# Substitutions in a minibinder against the methylmalonyl-CoA mutase C-terminal domain

The target is the C-terminal domain or subunit of methylmalonyl-CoA mutase from Bacillota.

Target sequence: MRKIRVLVAKVGCDIHERGALTMLTVFRDAGMETIYTGRFQTEEGVVNAAITENVDVVCVSDLTGSLVIICRKIVDGLKKQGSDDIYVVCGGIITDQDRIELKEMGVAGAFGTGYPPEETVGFIQELVKDRLK

Starting binder sequence: QITQEDFIQLLKDAFEDDDLDSINFPFNLDGEEKSVTINFDDSDEEIKQKLKDFFPDHEEEFMFFNYFFQGLKYRKTKEQRLKLIDEVLKNL

Co-folded model of the target and the binder:
């Protein structure tokens, strides 16, 4: 069974890279293949990297409060490129209204601050389990 | 030097006193005091351009504030904006 490939993207503020690095470690320790796009990524850059790296999941991290805006652009960008089979999940600051909008646009999972990282692993494993065979 | 946290705290204090149509934020960049005004009815591209011009050599500040202000603009009420500001402060 092949490894799950996850792209971890940090958009917005590099100062708070700790959350993204924690998730990279957690995903890697769970046996996932992780790609980190680095600092100062645009939504277009995230889309291009996800396609180029042939990932199963894009995990977007944002602590500026703009996850809905960021995820909209990523989801629409993947769809425009015919790659809307790539799942998008996100983590960071998510209001109740944001959660509704994220679901409606097709974000597969939305994880607020303080969500246990290990439960994010289980969510991703379940999300893509039928692709690994 | 005013940090991202210091500025966001000042913004919170201003919003608690009044509902703002615009934000003027002063910043000390490389020993020079500068300011920029972001109107909440500015387009996303207009906000991006103002912040690019304001932070031409400070990509981290540009990226943070570009998304932060778009997130504030996306919300429509004072309560929504204050809630967002509080959450951002907790995670800085």
């Amino acid at each position: 069974m092949r490894k799950i490939r996850v792209l971890v993207a940090k958009v917005g503020c590099d100062i708070h890279e700790r959350g993204a690095l924690t998730m990279l470690t957690v995903f890697r320790d769970a046996g996932m293949e992780t790609i980190y796009t680095g600092r100062f990524q645009t939504e277009e850059g995230v889309v291009n990297a996800a396609i180029t790296e042939n990932v199963d999941v894009v995990c977007v991290s944002d602590l500026t409060g703009s996850l809905v805006i960021i995820c909209r652009k990523i989801v629409d960008g993947l769809k425009k490129q015919g790659s809307d089979d790539i799942y998008v999940v996100c983590g960071g600051i998510i209001t109740d209204q944001d959660r509704i909008e994220l679901k409606e646009m097709g974000v597969a999972g939305a994880f607020g601050t303080g969500y246990p990282p290990e439960e994010t692993v289980g969510f991703i494993q379940e999300l893509v389990k039928d692709r690994l065979k | 030097q005013i940090t991202q946290e210091d500025f966001i705290q000042l913004l919170k204090d201003a919003f608690e006193d009044d509902d703002l149509d615009s934000i003027n934020f002063p910043f000390n960049l490389d020993g020079e005091e500068k300011s920029v005004t972001i109107n909440f009815d500015d387009s996303d591209e207009e906000i991006k351009q103002k912040l690019k011009d304001f932070f031409p050599d400070h990509e981290e500040e540009f990226m943070f504030f570009n998304y932060f202000f778009q997130g504030l603009k996306y919300r429509k009420t004072k309560e929504q904006r204050l809630k967002l500001i509080d959450e951002v402060l907790k995670n800085l």

All structures and changes in binding described here are computed predictions, not measurements.

## Phe64Tyr + Val88Ile

Should Phe64Tyr + Val88Ile be avoided in the binder? No, it boosts predicted binding.

Position 64, in the binder's third helix, gains a hydroxyl and stays against target Thr64 while leaving Cys13. In the fourth helix, the larger Ile88 still meets target Ile93 and may fill that hydrophobic contact better. Either substitution could be responsible, and both enter the parent sequence, the best so far and the basis of the next design.

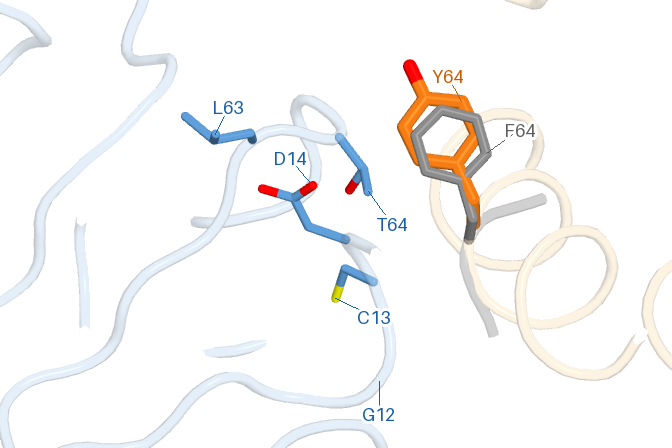
Phe64Tyr, with the old side chain gray, the new one orange, and target residues including Cys13 and Thr64 blue. The close-ups each come from a single predicted structure, whose polar contacts are dashed; only those that persist from model to model count as bonds in the text.

## Asp42Asn + Met63Gln + Tyr74Ile

Is Asp42Asn + Met63Gln + Tyr74Ile expected to keep, gain or lose binding? It is likely to lose a great deal.

No reliable bound structure emerges. In the parent sequence, Met63 rests on target Phe40, while Tyr74 lies against target Val68 and Ile69 and hydrogen-bonds to Glu101. Disturbing these third-helix contacts probably matters more than changing Asp42, a loop residue with no lasting target partner.

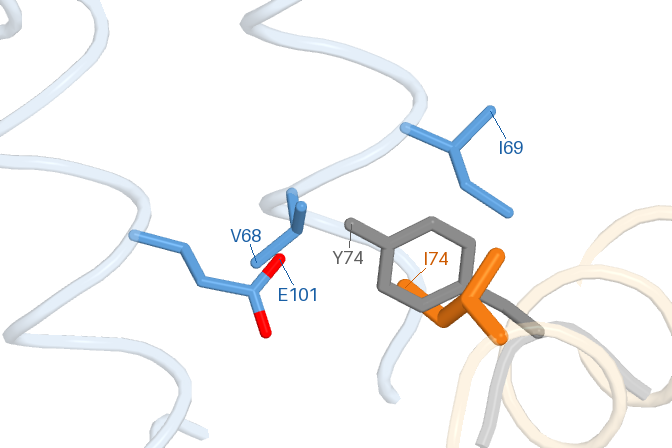
Tyr74Ile beside target Val68, Ile69 and Glu101.

## Glu60Tyr + Met63Gln + Arg75Tyr

Is Glu60Tyr + Met63Gln + Arg75Tyr an upgrade? No, it is predicted to be a steep downgrade.

The binder cannot be placed with confidence. Tyrosines cannot reproduce the salt bridges from Glu60 to target Arg39 or from the loop residue Arg75 to target Asp98, and glutamine again makes position 63 polar. Any of these could contribute.

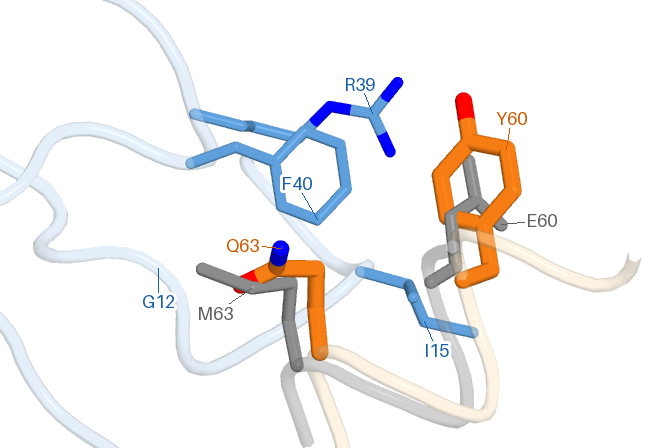
Glu60Tyr + Met63Gln laid onto the parent pose, near target Ile15, Arg39 and Phe40.

## Ile2Leu + Ile8Phe + Tyr67Arg

Is Ile2Leu + Ile8Phe + Tyr67Arg worse at binding than the parent sequence? No, it is predicted to be better.

Tyr67, in the third helix, lay across target residues including Val11, Gly12 and Ile70 and hydrogen-bonded to Glu43. Arginine gives up much of that packing but forms a salt bridge with Glu43, keeping the contact with target Thr64 and the backbone hydrogen bond to Ser66. The charge pair may outweigh repulsion from nearby target Lys73, although positions 2 and 8 could help without steadily touching the target. All three substitutions are kept.

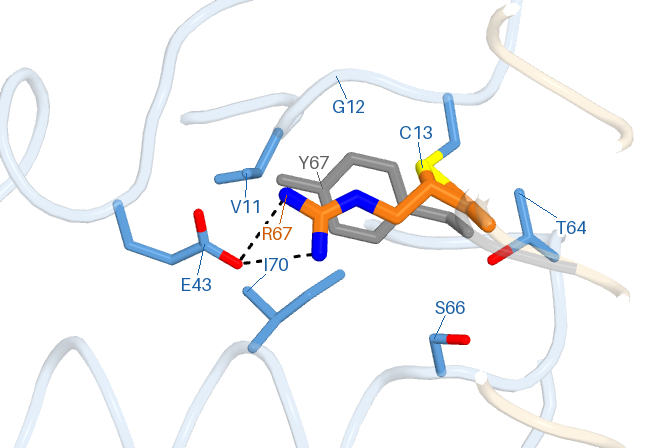
Tyr67Arg among target Val11, Gly12, Glu43, Thr64, Ser66 and Ile70.

## Glu5Lys + Ala14Glu + Phe25Met + Glu60Thr

What happens when the binder carries Glu5Lys + Ala14Glu + Phe25Met + Glu60Thr? Binding is predicted to improve.

Of these positions, only 60, in the third helix, has steady target contacts. Threonine loses the salt bridge to target Arg39, stays against Ile15 and adds Cys13. Its small, partly nonpolar side chain may suit that patch, though its effect is not isolated. All four substitutions join the parent sequence.

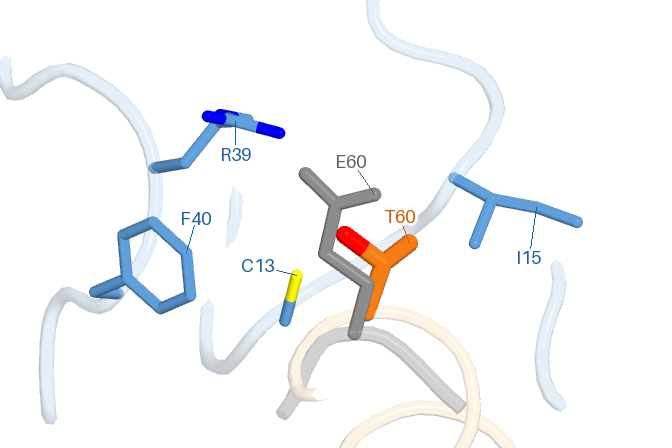
Glu60Thr with target Cys13, Ile15, Arg39 and Phe40.

## Glu59Ala + Lys83Phe + Leu84Ser + Asn91Pro

Should Glu59Ala + Lys83Phe + Leu84Ser + Asn91Pro be avoided? Yes, predicted binding drops sharply.

The modelled complex is uncertain, so the clues come from the parent's fourth helix. There Leu84 covers target Gly65, and Asn91 meets target Ile93 and Thr113. Serine may be too small to replace leucine, and proline may distort the helix. Binder Lys83 only grazes the target, and Glu59 has no steady partner on it.

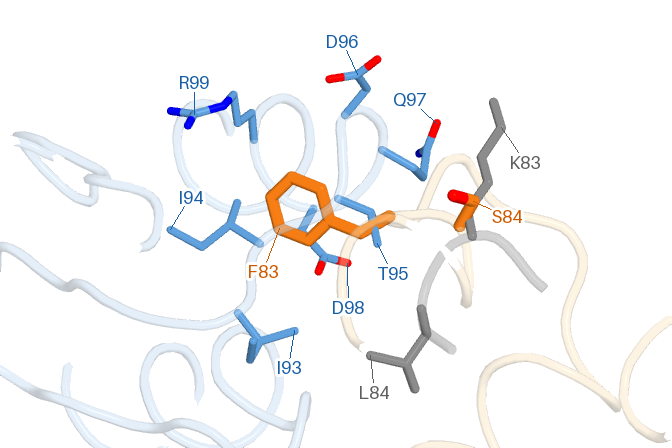
Lys83Phe + Leu84Ser laid onto the parent pose, along target Ile93 to Arg99.

## Glu59Met + Phe68Asn + Gly71Tyr + Tyr74His

Would Glu59Met + Phe68Asn + Gly71Tyr + Tyr74His keep, gain or lose binding? A large loss is expected.

No dependable pose is found. The backbone of binder Gly71, in the third helix, hydrogen-bonds to target Ser66, an approach that may leave no room for a ring. Histidine at 74 may also fall short of target Glu101, and replacing Phe68 could loosen the binder's own packing.

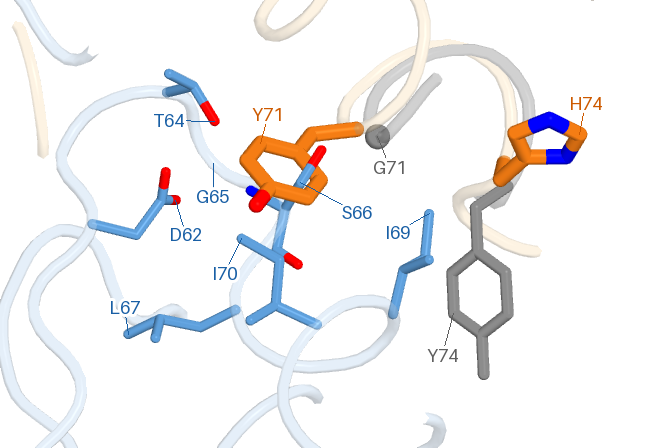
Gly71Tyr + Tyr74His laid onto the parent pose, near target Gly65, Ser66 and Ile69.

## Arg67Ala + Gln70Asn + Arg75Met + Leu84Val

Is Arg67Ala + Gln70Asn + Arg75Met + Leu84Val an upgrade? No, the prediction is a major downgrade.

The binder settles differently, with residue 84 moving from target Gly65 to Phe40 and Asn70 brushing target His16. The salt bridges to target Glu43 and Asp98 are gone, and Met75 finds no lasting contact. This suggests that the two arginines help orient the binder.

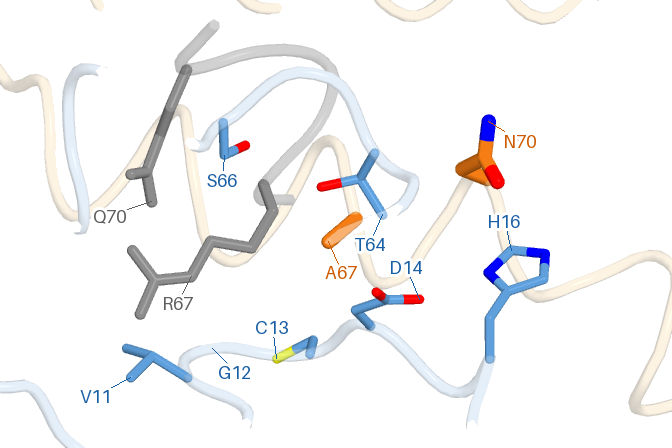
Arg67Ala + Gln70Asn near target Cys13, His16, Thr64 and Ser66.

## Gln4Ile + Tyr64Asn + Arg67His + Arg75Lys

Is Gln4Ile + Tyr64Asn + Arg67His + Arg75Lys worse at binding than the parent sequence? Yes, it is computed to be far worse.

Its placement is unresolved. Asparagine removes the ring that lay against target Ile15 and Thr64, and mostly neutral histidine is a poor salt-bridge partner for target Glu43. Lysine keeps the charge at 75 but may not reach both target Asp98 and the Gly65 backbone, as arginine does.

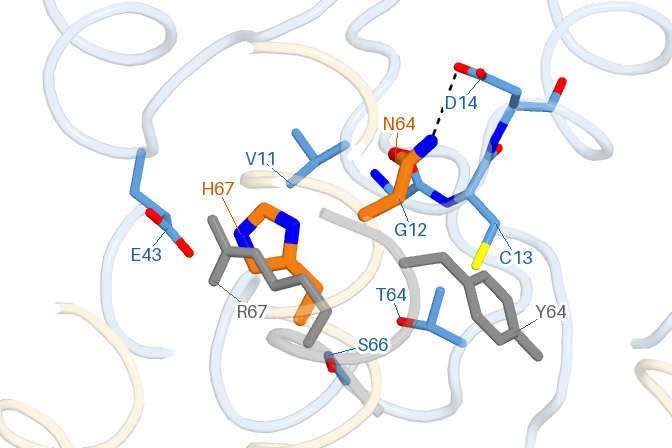
Tyr64Asn + Arg67His near target Cys13, Glu43, Thr64 and Ser66.

## Glu59Asp + Thr60Glu + Tyr64Phe + Asn91Val

What happens to binding with Glu59Asp + Thr60Glu + Tyr64Phe + Asn91Val? It is expected to deteriorate.

Glu60 regains its salt bridge to target Arg39, so an extra charge pair does not guarantee a gain. Phe64 lacks tyrosine's contact with target Ile15, and binder Ile88 leaves target Ile93, either of which may count against the design. Val91 keeps asparagine's partners, and position 59 still has none.

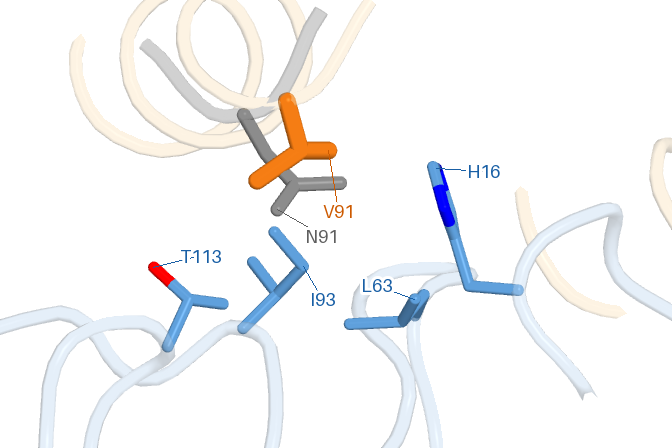
Asn91Val with target His16, Leu63, Ile93 and Thr113.

## Tyr64Ile + Phe68Val + Arg75Leu + Glu87Asp

Should Tyr64Ile + Phe68Val + Arg75Leu + Glu87Asp be avoided? Yes, modelled binding falls steeply.

No convincing complex results. Leucine cannot supply Arg75's polar bonds, and two aromatic residues give way to beta-branched ones that suit a helix less well. The shorter Asp87 might also miss target Thr95, which glutamate reaches from the fourth helix.

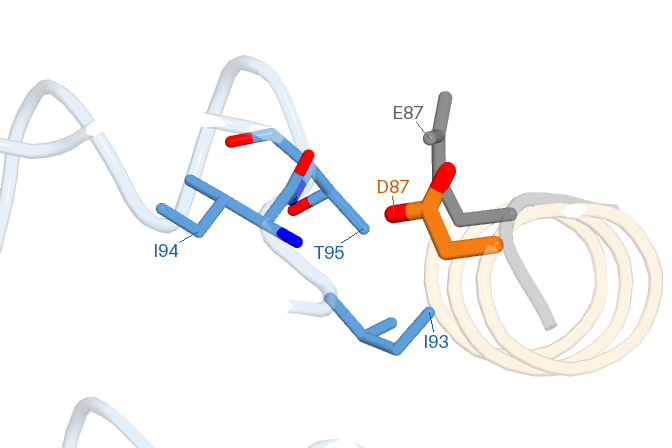
Glu87Asp laid onto the parent pose, beside target Ile93, Ile94 and Thr95.

## Gly71Val + Arg75Asn

Is Gly71Val + Arg75Asn predicted to keep, gain or lose binding? It is likely to lose heavily.

The binder has no well-defined position. Valine may crowd target Ser66, while asparagine is shorter than arginine and has no charge to offer target Asp98. Either could unseat this end of the third helix.

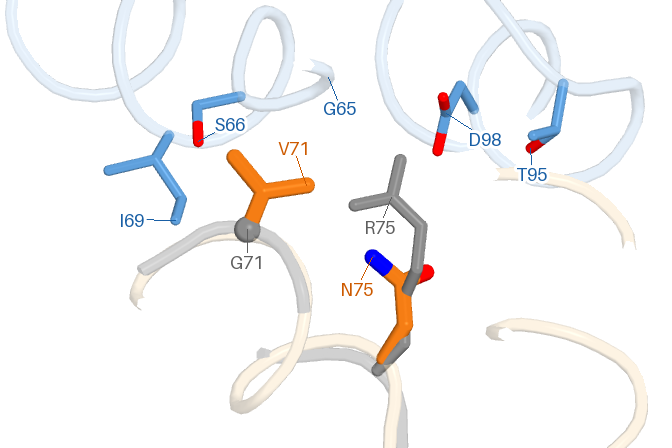
Gly71Val + Arg75Asn laid onto the parent pose, near target Gly65, Ser66 and Asp98.

## Arg67Lys + Gly71Asp + Arg75Lys

Is Arg67Lys + Gly71Asp + Arg75Lys an upgrade? No, it is a large predicted downgrade.

Both positive charges survive, yet no trustworthy pose appears. Target Glu43 and Asp98 may prefer arginine's reach and broad hydrogen-bonding group. Alternatively, aspartate in the tight space by target Ser66 could explain the loss alone.

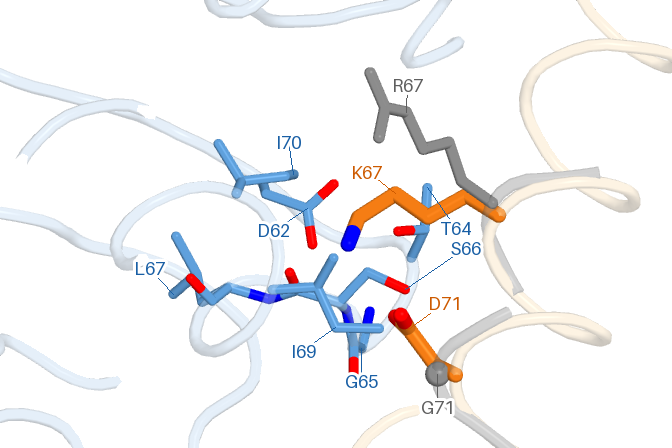
Arg67Lys + Gly71Asp laid onto the parent pose, near target Thr64, Ser66 and Ile70.

## Tyr64Phe + Phe68Leu + Lys83Thr + Leu84Val

Does Tyr64Phe + Phe68Leu + Lys83Thr + Leu84Val bind worse than the parent sequence? Yes, it is predicted to be much worse.

Val84 only skims target Gly65, where leucine sat firmly, and Phe64 trades target Ile15 for Cys13. Positions 68 and 83 remain marginal contacts. The unchanged Gly71 loses its hydrogen bond to target Ser66, suggesting that smaller side chains alter how the helices sit.

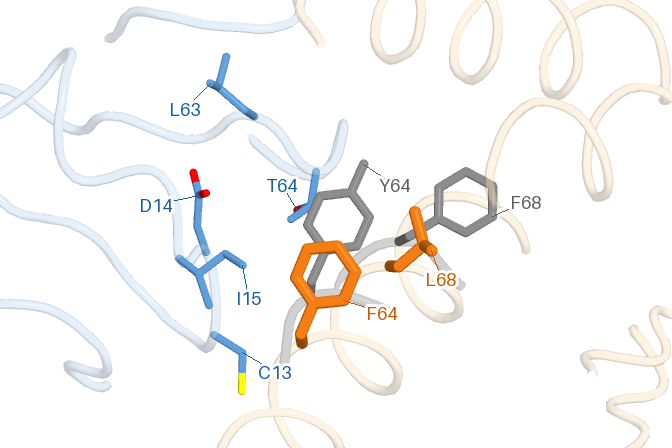
Tyr64Phe + Phe68Leu near target Cys13, Ile15 and Thr64.

## Leu10Glu + Asp18Gln

What happens when the binder carries Leu10Glu + Asp18Gln? Predicted binding stays about level.

Neither position, one in the first helix and one in a loop, steadily touches the target before or after. Binder Asn91 loses target Thr113 at little apparent cost. The parent sequence stays as it is.

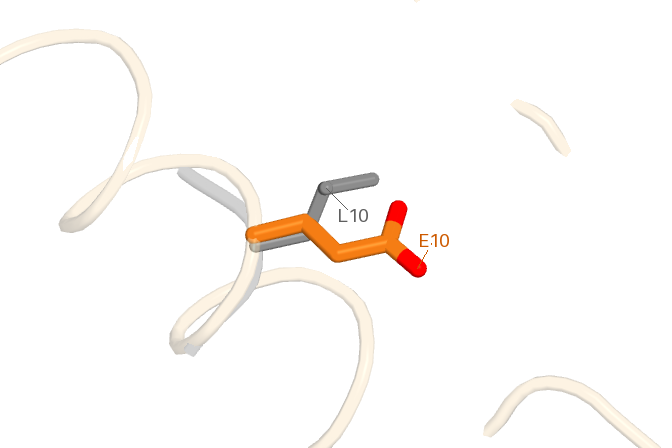
Leu10Glu, with no target residue close enough to be drawn.

## Thr60Val + Met63Asn + Gly71Gln + Glu87Met

Should Thr60Val + Met63Asn + Gly71Gln + Glu87Met be avoided? Yes, computed binding drops greatly.

The bound arrangement is unclear. Short, polar asparagine probably cannot replace Met63 against target Gly12, Cys13 and Phe40, and glutamine adds bulk beside target Ser66. These changes could mask any effect at 60 or 87.

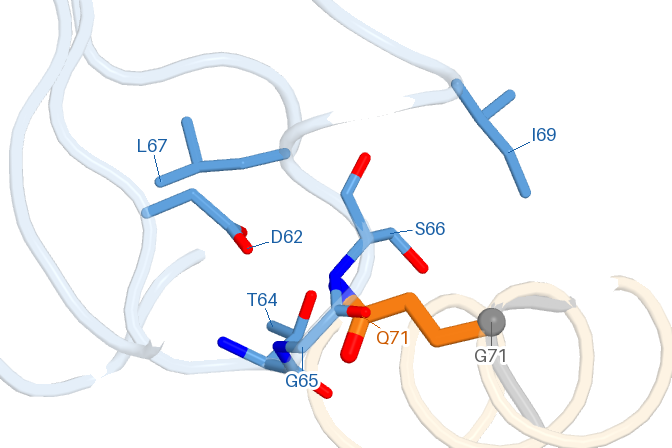
Gly71Gln laid onto the parent pose, near target Gly65, Ser66 and Ile69.

## What the predictions favor

The best design carries Ile2Leu + Glu5Lys + Ile8Phe + Ala14Glu + Phe25Met + Glu60Thr + Phe64Tyr + Tyr67Arg + Val88Ile. It is predicted to bind far better than the starting binder, with a confidently modelled interface.

Final sequence: QLTQKDFFQLLKDEFEDDDLDSINMPFNLDGEEKSVTINFDDSDEEIKQKLKDFFPDHETEFMYFNRFFQGLKYRKTKEQRLKLIDEILKNL

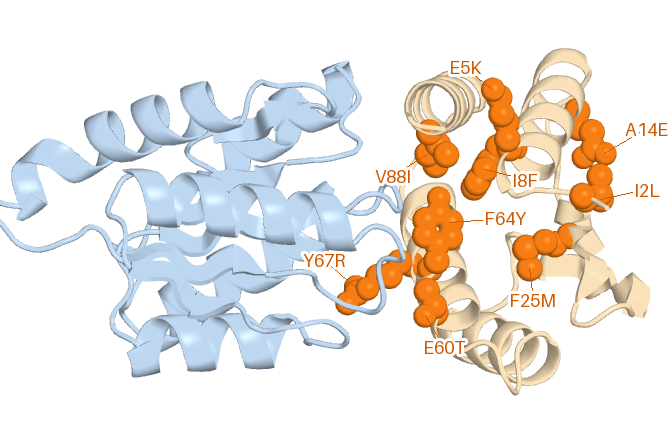
The final complex, with the target pale blue, the binder pale orange, and side chains that differ from the start as orange spheres.

The predictions favor a third helix lying close against the target's Thr64 to Ser66 loop, with glycine at binder position 71 and arginines at 67 and 75 to pair with target Glu43 and Asp98. Around them, they favor small Thr60, nonpolar Met63 and aromatic Tyr64 against the target patch containing Cys13, Ile15 and Phe40. Binder Tyr74 offers a ring to target Val68 and Ile69 and a hydrogen bond to Glu101. In the fourth helix, hydrophobic Leu84 and Ile88 cover target Gly65 and Ile93, supported by binder Glu87 and Asn91.

Every design changes several residues, so rules for single positions remain inferences. The predictions argue against adding a side chain at 71, replacing Arg75 even with lysine, putting a polar amide at 63, or shrinking residues 64, 67, 68, 74 or 84.